# Designing a minibinder against ankyrin repeat and EF-hand domain-containing protein 1

The target sequence: MLPVDNRLRKLQIYKLLQCVHQKDKKQIEKLVQNGFPNLINFTEPMEGHSALHLACIKNDTDMCSFLLEQGAHPDVQDNMGRTPAMRAAALGHEVVLDLLAKAEADMTAVDNERKGYRSHSLNGSRKRRRS

The starting binder, 78 residues long: MDIMDKYFEPMEKDAEELIEALEKELKKGKGKKDKSIKPALEFLKDVFADFAEYVKKNPEHKKRFNKLLKRFKKLMKK

Predicted structure:
């Protein structure tokens, strides 16, 4: 049982990320409904990205909103301990960052290097490094 | 750019390992209608459809894909 489930879980997250990339909301709903419980928050093994990470990296505010409505957790961490907010900040995606803050993302979170979202921000990262 | 450029090889490896796990469960006497077997088989059909479309545009993967597809089709016949 466990080996079948473990491999199926990985295929389901890859399929979910594919649908996020393609902006296919209907297929996302079907996957979440028919797949493993909490699929919306699964992370892929290579980088640890969840669906919400990918949408934030892509600056897709509509998909970010949709995923949050489907129960995506705003503070899920990738393999470096980075939240979707840290990824949005690093890429300068300010509207996505505001959306995450409104969804009550933990803006005090730190990654594996003890860096918060402001430390990743293009506008703040260089100026604030030495303080 | 197609996101399968990034995911195809890890997905193919995971599909192969899933096929291996399913082969073992079927040898133990579980049927294709088992609650743990049937959803995995049905999902693999969708995955192999995605693989087939990608391989048409990326023929360097064709040989390995066809070998894995034959193994999956053999599994489905039982």
């Amino acid at each position: 049982m466990l080996p079948v489930d473990n491999r199926l879980r990985k295929l389901q997250i890859y399929k979910l990320l594919q649908c996020v990339h393609q902006k296919d909301k209907k297929q996302i709903e079907k996957l979440v409904q028919n797949g493993f419980p909490n699929l919306i928050n699964f992370t892929e093994p290579m980088e640890g990205h969840s669906a919400l990470h990918l949408a934030c990296i892509k600056n897709d505010t509509d998909m970010c909103s949709f995923l949050l409505e489907q129960g995506a957790h705003p503070d899920v961490q990738d393999n470096m301990g980075r939240t979707p907010a840290m990824r949005a900040a690093a890429l300068g995606h300010e509207v996505v960052l505001d959306l995450l803050a409104k969804a009550e993302a933990d803006m005090t979170a730190v990654d594996n290097e003890r860096k918060g979202y402001r430390s990743h921000s293009l506008n703040g990262s260089r100026k604030r490094r030495r303080s | 750019m197609d996101i399968m450029d990034k995911y195809f090889e890890p997905m193919e490896k995971d599909a192969e390992e899933l096929i291996e796990a399913l082969e073992k469960e079927l040898k133990k006497g579980k049927g294709k209608k088992d609650k743990s077997i049937k959803p995995a088989l049905e999902f693999l059909k969708d995955v192999f459809a995605d693989f087939a479309e990608y391989v048409k545009k990326n023929p360097e993967h064709k040989k390995r894909f066809n070998k894995l597809l034959k193994r999956f089709k053999k599994l489905m016949k039982k």

The site is a mostly helical stretch at the target's N-terminus. Its Val4, Leu8, Leu11, Tyr14 and Leu17 offer nonpolar surface, bordered by Arg7, Lys10, Lys15, Gln18 and His21. The binder lays its first helix along this stretch, with its second helix alongside.

The structures and binding effects described here are computed, so treat them as plausible estimates rather than measurements. Each variant makes swaps in the template, the best design so far. Residues belong to the binder unless marked as the target's.

## Contacts along both helices

The first variant swaps Tyr7 to Ala, Lys30 to Leu and Asp50 to Ser. Tyr7 lies against target Tyr14 and Leu17, Lys30 touches target Met1, and Asp50 forms a salt bridge with target Lys15. The calculation strongly disfavors the combination. Ala7 reaches only target Tyr14, Leu30 has no steady partner, and Ser50 hydrogen-bonds to target Lys15 and Gln18. Lost packing and charge pairing may both contribute.

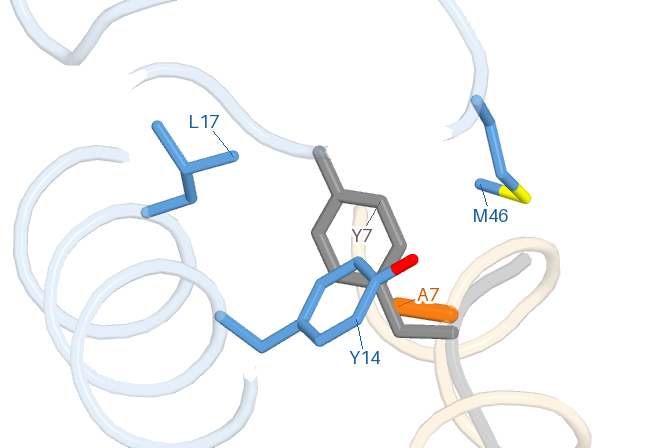
Tyr7 to Ala near target Tyr14, Leu17 and Met46, with the old side chain gray, the new one orange and target residues blue. In every panel, a dashed line is a polar contact in that particular model; the text goes by what most predictions agree on, which may be fewer bonds.

Next come Met11 to Val, Leu22 to Phe and Glu25 to Gln. Met11 contacts target Leu11 and Tyr14, Leu22 rests on target Val4, and Glu25 grazes target Met1 and Val4. This variant ranks worse. Val11 no longer reaches target Leu11, Phe22 stays on target Val4, and Gln25 makes no lasting contact. No single swap can be blamed.

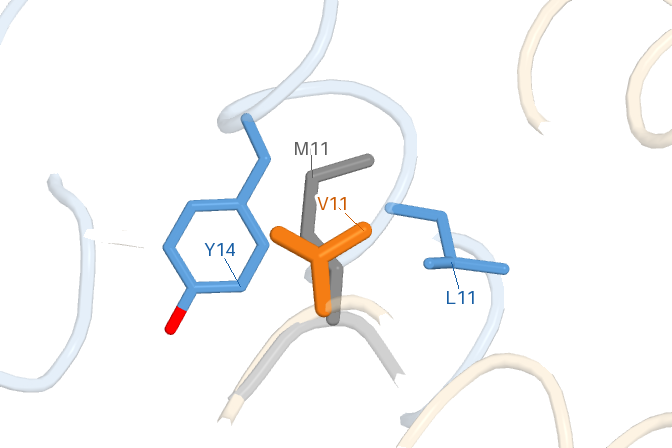
Met11 to Val, with target Leu11 and Tyr14.

Glu17 pairs with target Arg7, while Leu18 nestles among target Val4, Arg7 and Leu8. Swapping Glu17 to Val, Leu18 to Met and Asp50 to Lys gives a much poorer predicted binder. Met18 keeps the leucine's partners, but the salt bridges from positions 17 and 50 are gone. Lys50, now against target Gln18, may also be repelled by target Lys15.

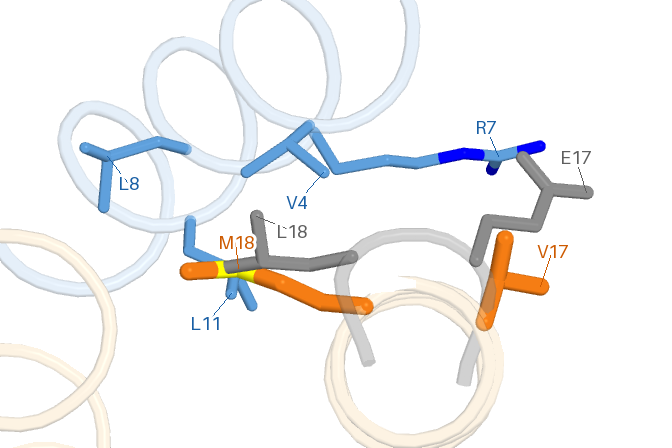
Leu18 to Met and Glu17 to Val, with target Val4, Arg7, Leu8 and Leu11.

Phe43, on the second helix, sits among target Leu8, Leu11, Gln12, Lys15 and Leu31. The lone swap of Phe43 to Tyr is predicted to be very damaging. The new hydroxyl hydrogen-bonds to the backbone of target Leu11, but the ring loses target Leu31. This largely nonpolar pocket probably accommodates a hydroxyl poorly, even with a partner available.

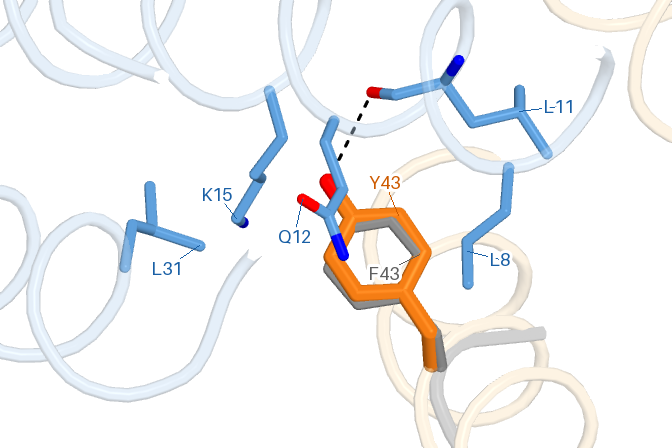
Phe43 to Tyr among target Leu8, Leu11, Gln12, Lys15 and Leu31.

## The first helix around target Tyr14

Now we swap Tyr7 to Leu, Met11 to Val and Asp14 to Ala. Tyr7 and Met11 share target Tyr14, and Asp14 lies against target Lys10 and Leu11. The variant ranks better and becomes the template. Leu7 contacts target Leu17 and Gln18, Val11 meets target Tyr14, Lys15 and Gln18, and Ala14 keeps the aspartate's neighbors. Glu17 now pairs with target Lys10, though Lys6 loses a salt bridge to target Glu47. Smaller side chains may let the helix settle differently. Val11 also appeared in a poorer variant, so the credit belongs to the combination.

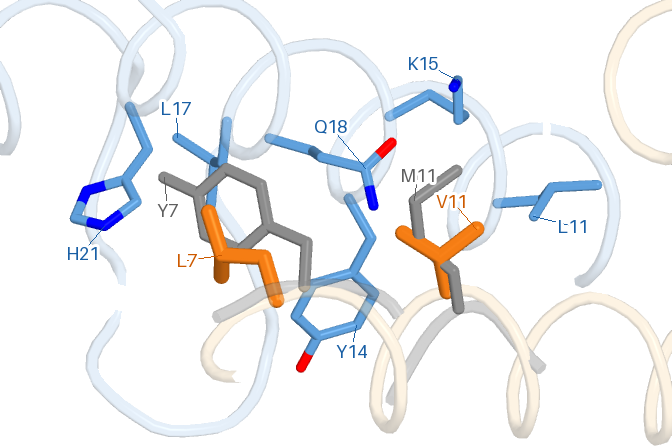
Tyr7 to Leu and Met11 to Val, with the old binder overlaid on the new pose, near target Leu11, Tyr14, Lys15, Leu17, Gln18 and His21.

The following variant swaps that Leu7 to Ser, Lys28 to Ile and Ser36 to Arg. Lys28 has no steady target partner, while Ser36 touches target Val4 and Asp5. The ranking hardly moves, and the template stays. Ser7 contacts target Gln18 and His21, Arg36 reaches target Leu2, and Ile28 stays clear. In this setting, position 7 apparently does not need a large hydrophobic group.

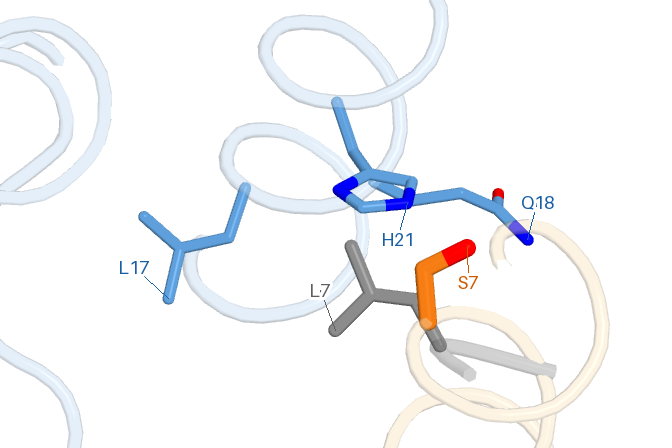
Leu7 to Ser, with target Leu17, Gln18 and His21.

Pro10 rests against target Tyr14. Swapping Pro10 to Lys is favored by the calculation, and this design becomes the template. Lys10 touches the same tyrosine, and Met4 gains target His21. Proline lacks the backbone NH that helical hydrogen bonding requires, so the benefit may come from a more regular helix.

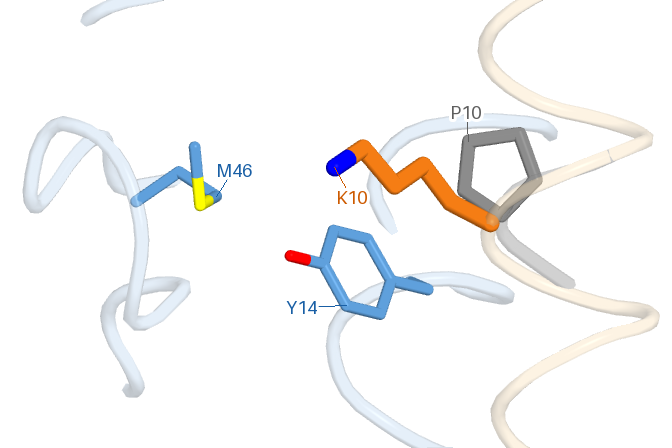
Pro10 to Lys, with target Tyr14 and Met46.

## The two ends of the first helix's binding face

Met4 lies against target Gln18, His21 and Gln22, while Leu18 and Leu22 share target Val4 at the other end. With Met4 to Ala, Leu18 to Gly and Leu22 to Tyr, the design ranks far worse. Tyr22 still meets target Val4, but Ala4 and Gly18 only brush the target. Packing is stripped from both ends, and glycine probably weakens the helix too.

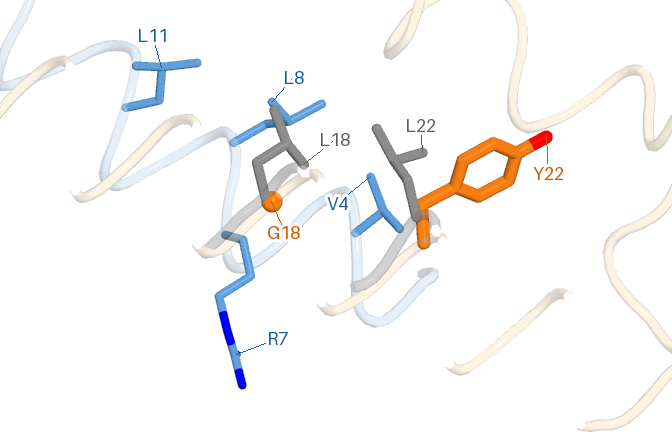
Leu18 to Gly and Leu22 to Tyr, with target Val4, Arg7, Leu8 and Leu11.

Swapping only Leu22 to Ile, on target Val4, is predicted to be tolerated, without displacing the template. Ile22 keeps that contact, as suits an aliphatic residue of equal size.

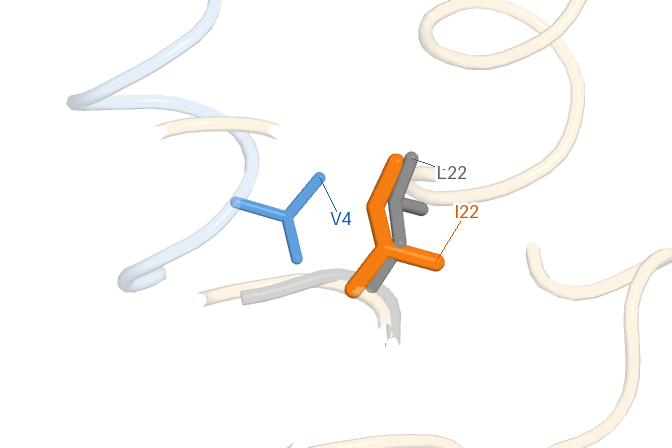
Leu22 to Ile beside target Val4.

Ile3 touches target His21. Ile3 to Lys leaves the ranking about where it was. Lysine makes the same contact, presumably through its hydrocarbon stem.

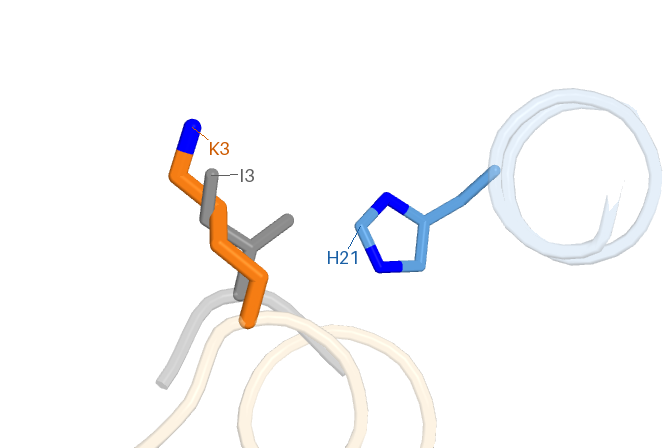
Ile3 to Lys beside target His21.

## Around the second helix

Here the swaps are Phe8 to Gln, Ile37 to Phe and Asp50 to Tyr. Phe8 skims target Gln18, Ile37 skims target Val4, and Asp50 pairs with target Lys15. The calculation shows no real preference. Gln8 hydrogen-bonds to target Gln18, Phe37 remains peripheral, and Tyr50 lies against target Gln18 and Gln22, hydrogen-bonding to the latter. These contacts may compensate for the lost salt bridge.

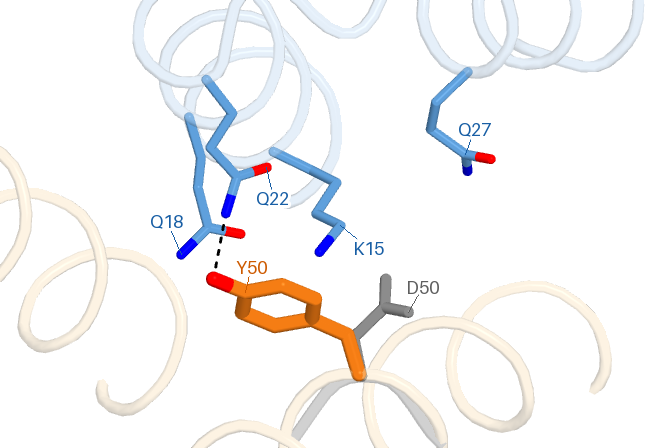
Asp50 to Tyr, with target Lys15, Gln18, Gln22 and Gln27.

Asp46 has no steady target contact. Asp46 to Trp yields a comparable predicted binder. The indole reaches target Lys15, Gln27 and Leu31, but contacts with target Val4, Asp5 and Leu8 lapse elsewhere, perhaps canceling the gain.

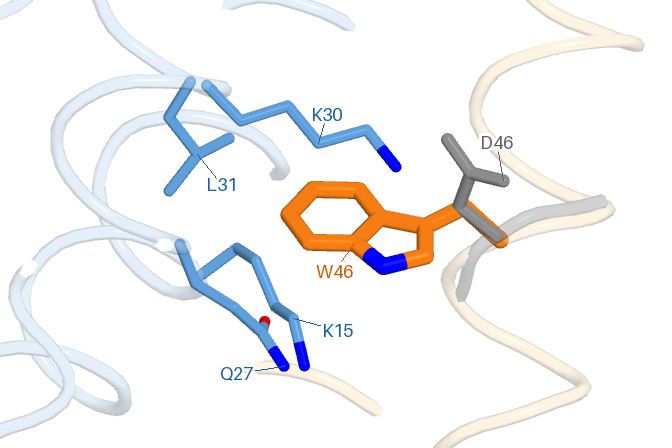
Asp46 to Trp, with target Lys15, Gln27, Lys30 and Leu31.

Pro39 lightly touches target Leu8, and swapping Pro39 to Lys is predicted to be neutral. Lys39 lies against target Leu8 and Phe36, while Ser36 and Ala40 lose their contacts. Replacing a helical proline evidently brings no automatic benefit.

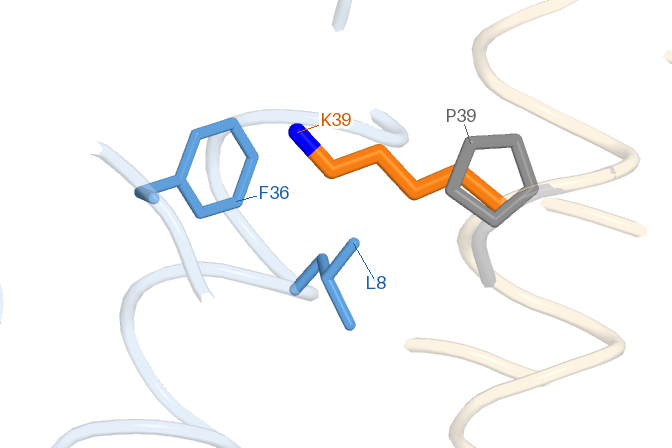
Pro39 to Lys, with target Leu8 and Phe36.

## The first helix, from target Tyr14 to Val4

Consider Lys10 to Tyr, Leu18 to Ile and Leu22 to Gly. Lys10 contacts target Tyr14, and both leucines cover target Val4. This set is heavily disfavored by the calculation. Tyr10 adds target Met46, but Ile18 shifts to target Arg7 and Leu11, and Gly22 loses contact. Uncovering target Val4 is a plausible cause, though the swaps are not separated.

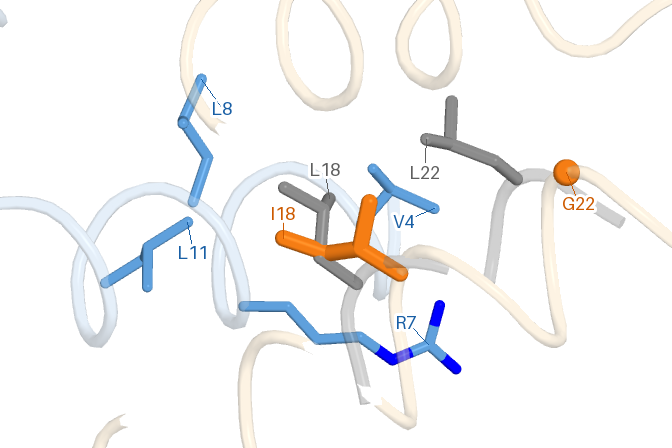
Leu18 to Ile and Leu22 to Gly, with target Val4, Arg7, Leu8 and Leu11.

Another variant swaps Val11 to Leu, Ala14 to Trp and Glu17 to Trp. Val11 meets target Tyr14, Lys15 and Gln18, Ala14 touches target Lys10 and Leu11, and Glu17 pairs with that lysine. It ranks level with the template. Leu11 keeps the valine's partners, Trp14 adds target Arg7 and Tyr14, and Trp17 lies against target Arg7 with a backbone hydrogen bond. There seems to be room for bulk, but no reward.

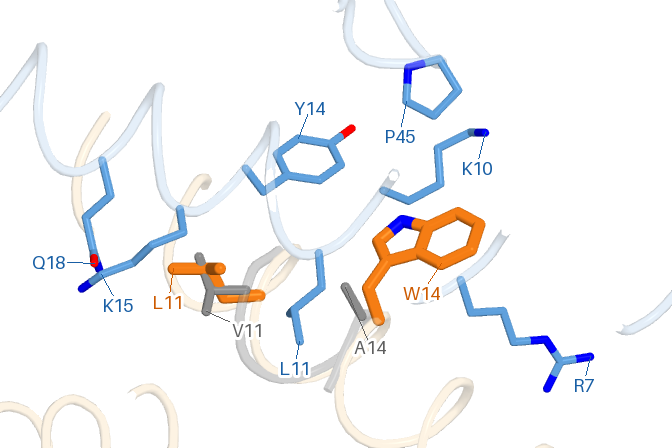
Ala14 to Trp and Val11 to Leu, with target Arg7, Lys10, Leu11, Tyr14, Lys15 and Gln18.

Glu17 to Lys, alone, reverses the charge facing target Lys10. The swap is predicted to be tolerated. Lys17 rests against target Arg7 instead, suggesting that the salt bridge contributes little.

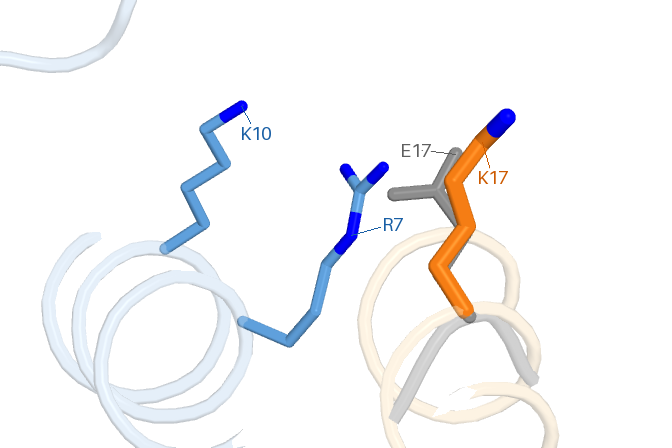
Glu17 to Lys, with target Arg7 and Lys10.

Glu25 leans on target Val4. Swapping Glu25 to Leu makes little difference to the ranking. Leu25 only grazes the valine, so its hydrophobicity probably goes unused.

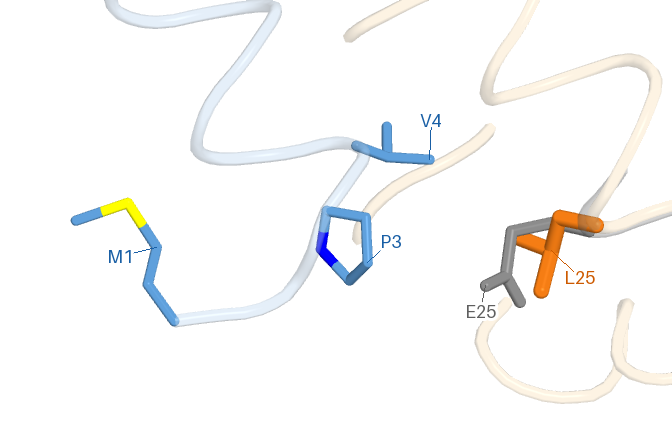
Glu25 to Leu, with target Met1, Pro3 and Val4.

## The charged borders

We next swap Glu17 to His, Ala21 to Glu and Val47 to Met. Besides Glu17's salt bridge, this involves Ala21 on target Pro3 and Val4, and Val47 on target Leu11. The result is a similar predicted binder. His17 and Glu21 both touch target Arg7, and positions 21 and 47 keep their old partners, which may explain the tolerance.

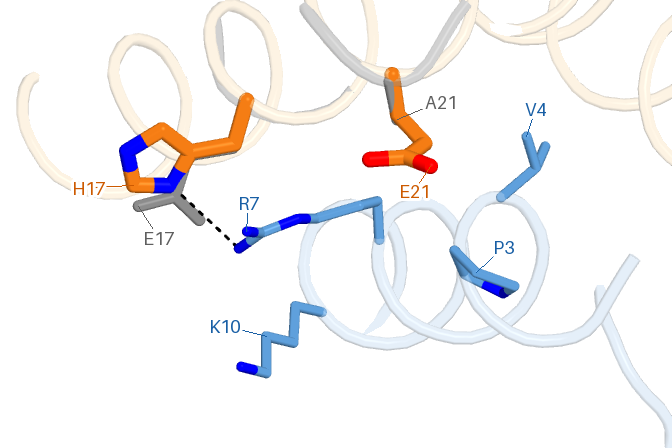
Ala21 to Glu and Glu17 to His, with target Pro3, Val4, Arg7 and Lys10.

Phe8 to Asn, Glu17 to Asp and Asp50 to Glu alter a light touch on target Gln18 and the salt bridges to target Lys10 and Lys15. The ranking is essentially unchanged. Asn8 hydrogen-bonds to target Gln18, and Asp17 loses its bridge, only brushing target Arg7. Glu50 still pairs with target Lys15, so either acid seems to serve there.

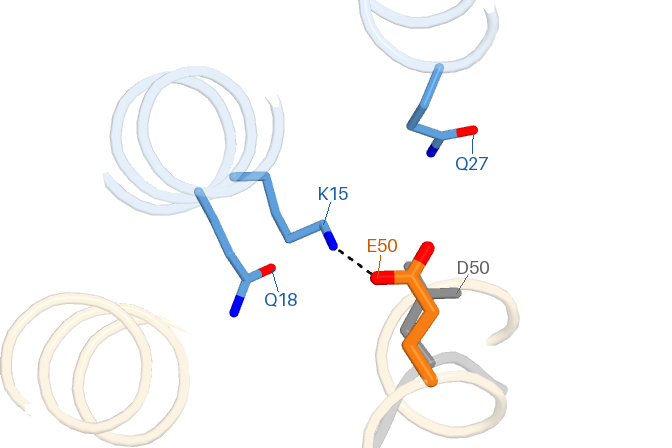
Asp50 to Glu, with target Lys15, Gln18 and Gln27.

## What the target wants

The best design carries Tyr7 to Leu, Pro10 to Lys, Met11 to Val and Asp14 to Ala. It ranks better than the start, and its interface is predicted with confidence.

Its sequence: MDIMDKLFEKVEKAAEELIEALEKELKKGKGKKDKSIKPALEFLKDVFADFAEYVKKNPEHKKRFNKLLKRFKKLMKK

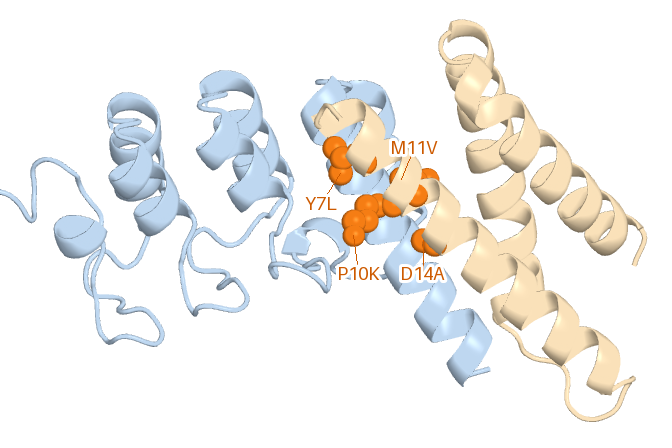
The final complex, with the target pale blue, the binder pale orange and side chains that differ from the start as orange spheres.

The predictions favor a nonpolar core, with Phe43 in the pocket lined by target Leu8, Leu11 and Leu31. They also favor Leu18 and a leucine or isoleucine at 22 over target Val4, although every swap of Leu18 came with others. Along the target's Leu11-to-His21 face, they prefer Leu7, Val11 and Ala14 as a set, and lysine over proline at 10, with Met4 covering the end.

Position 50 suits an acid facing target Lys15, though tyrosine is tolerated in one combination. Positions 3, 17, 25, 39 and 46 are permissive, and extra bulk at the rim brings no predicted gain. The calculations argue most clearly against tyrosine at 43 and, less directly, against glycine at 18 or 22 and a positive charge at 50.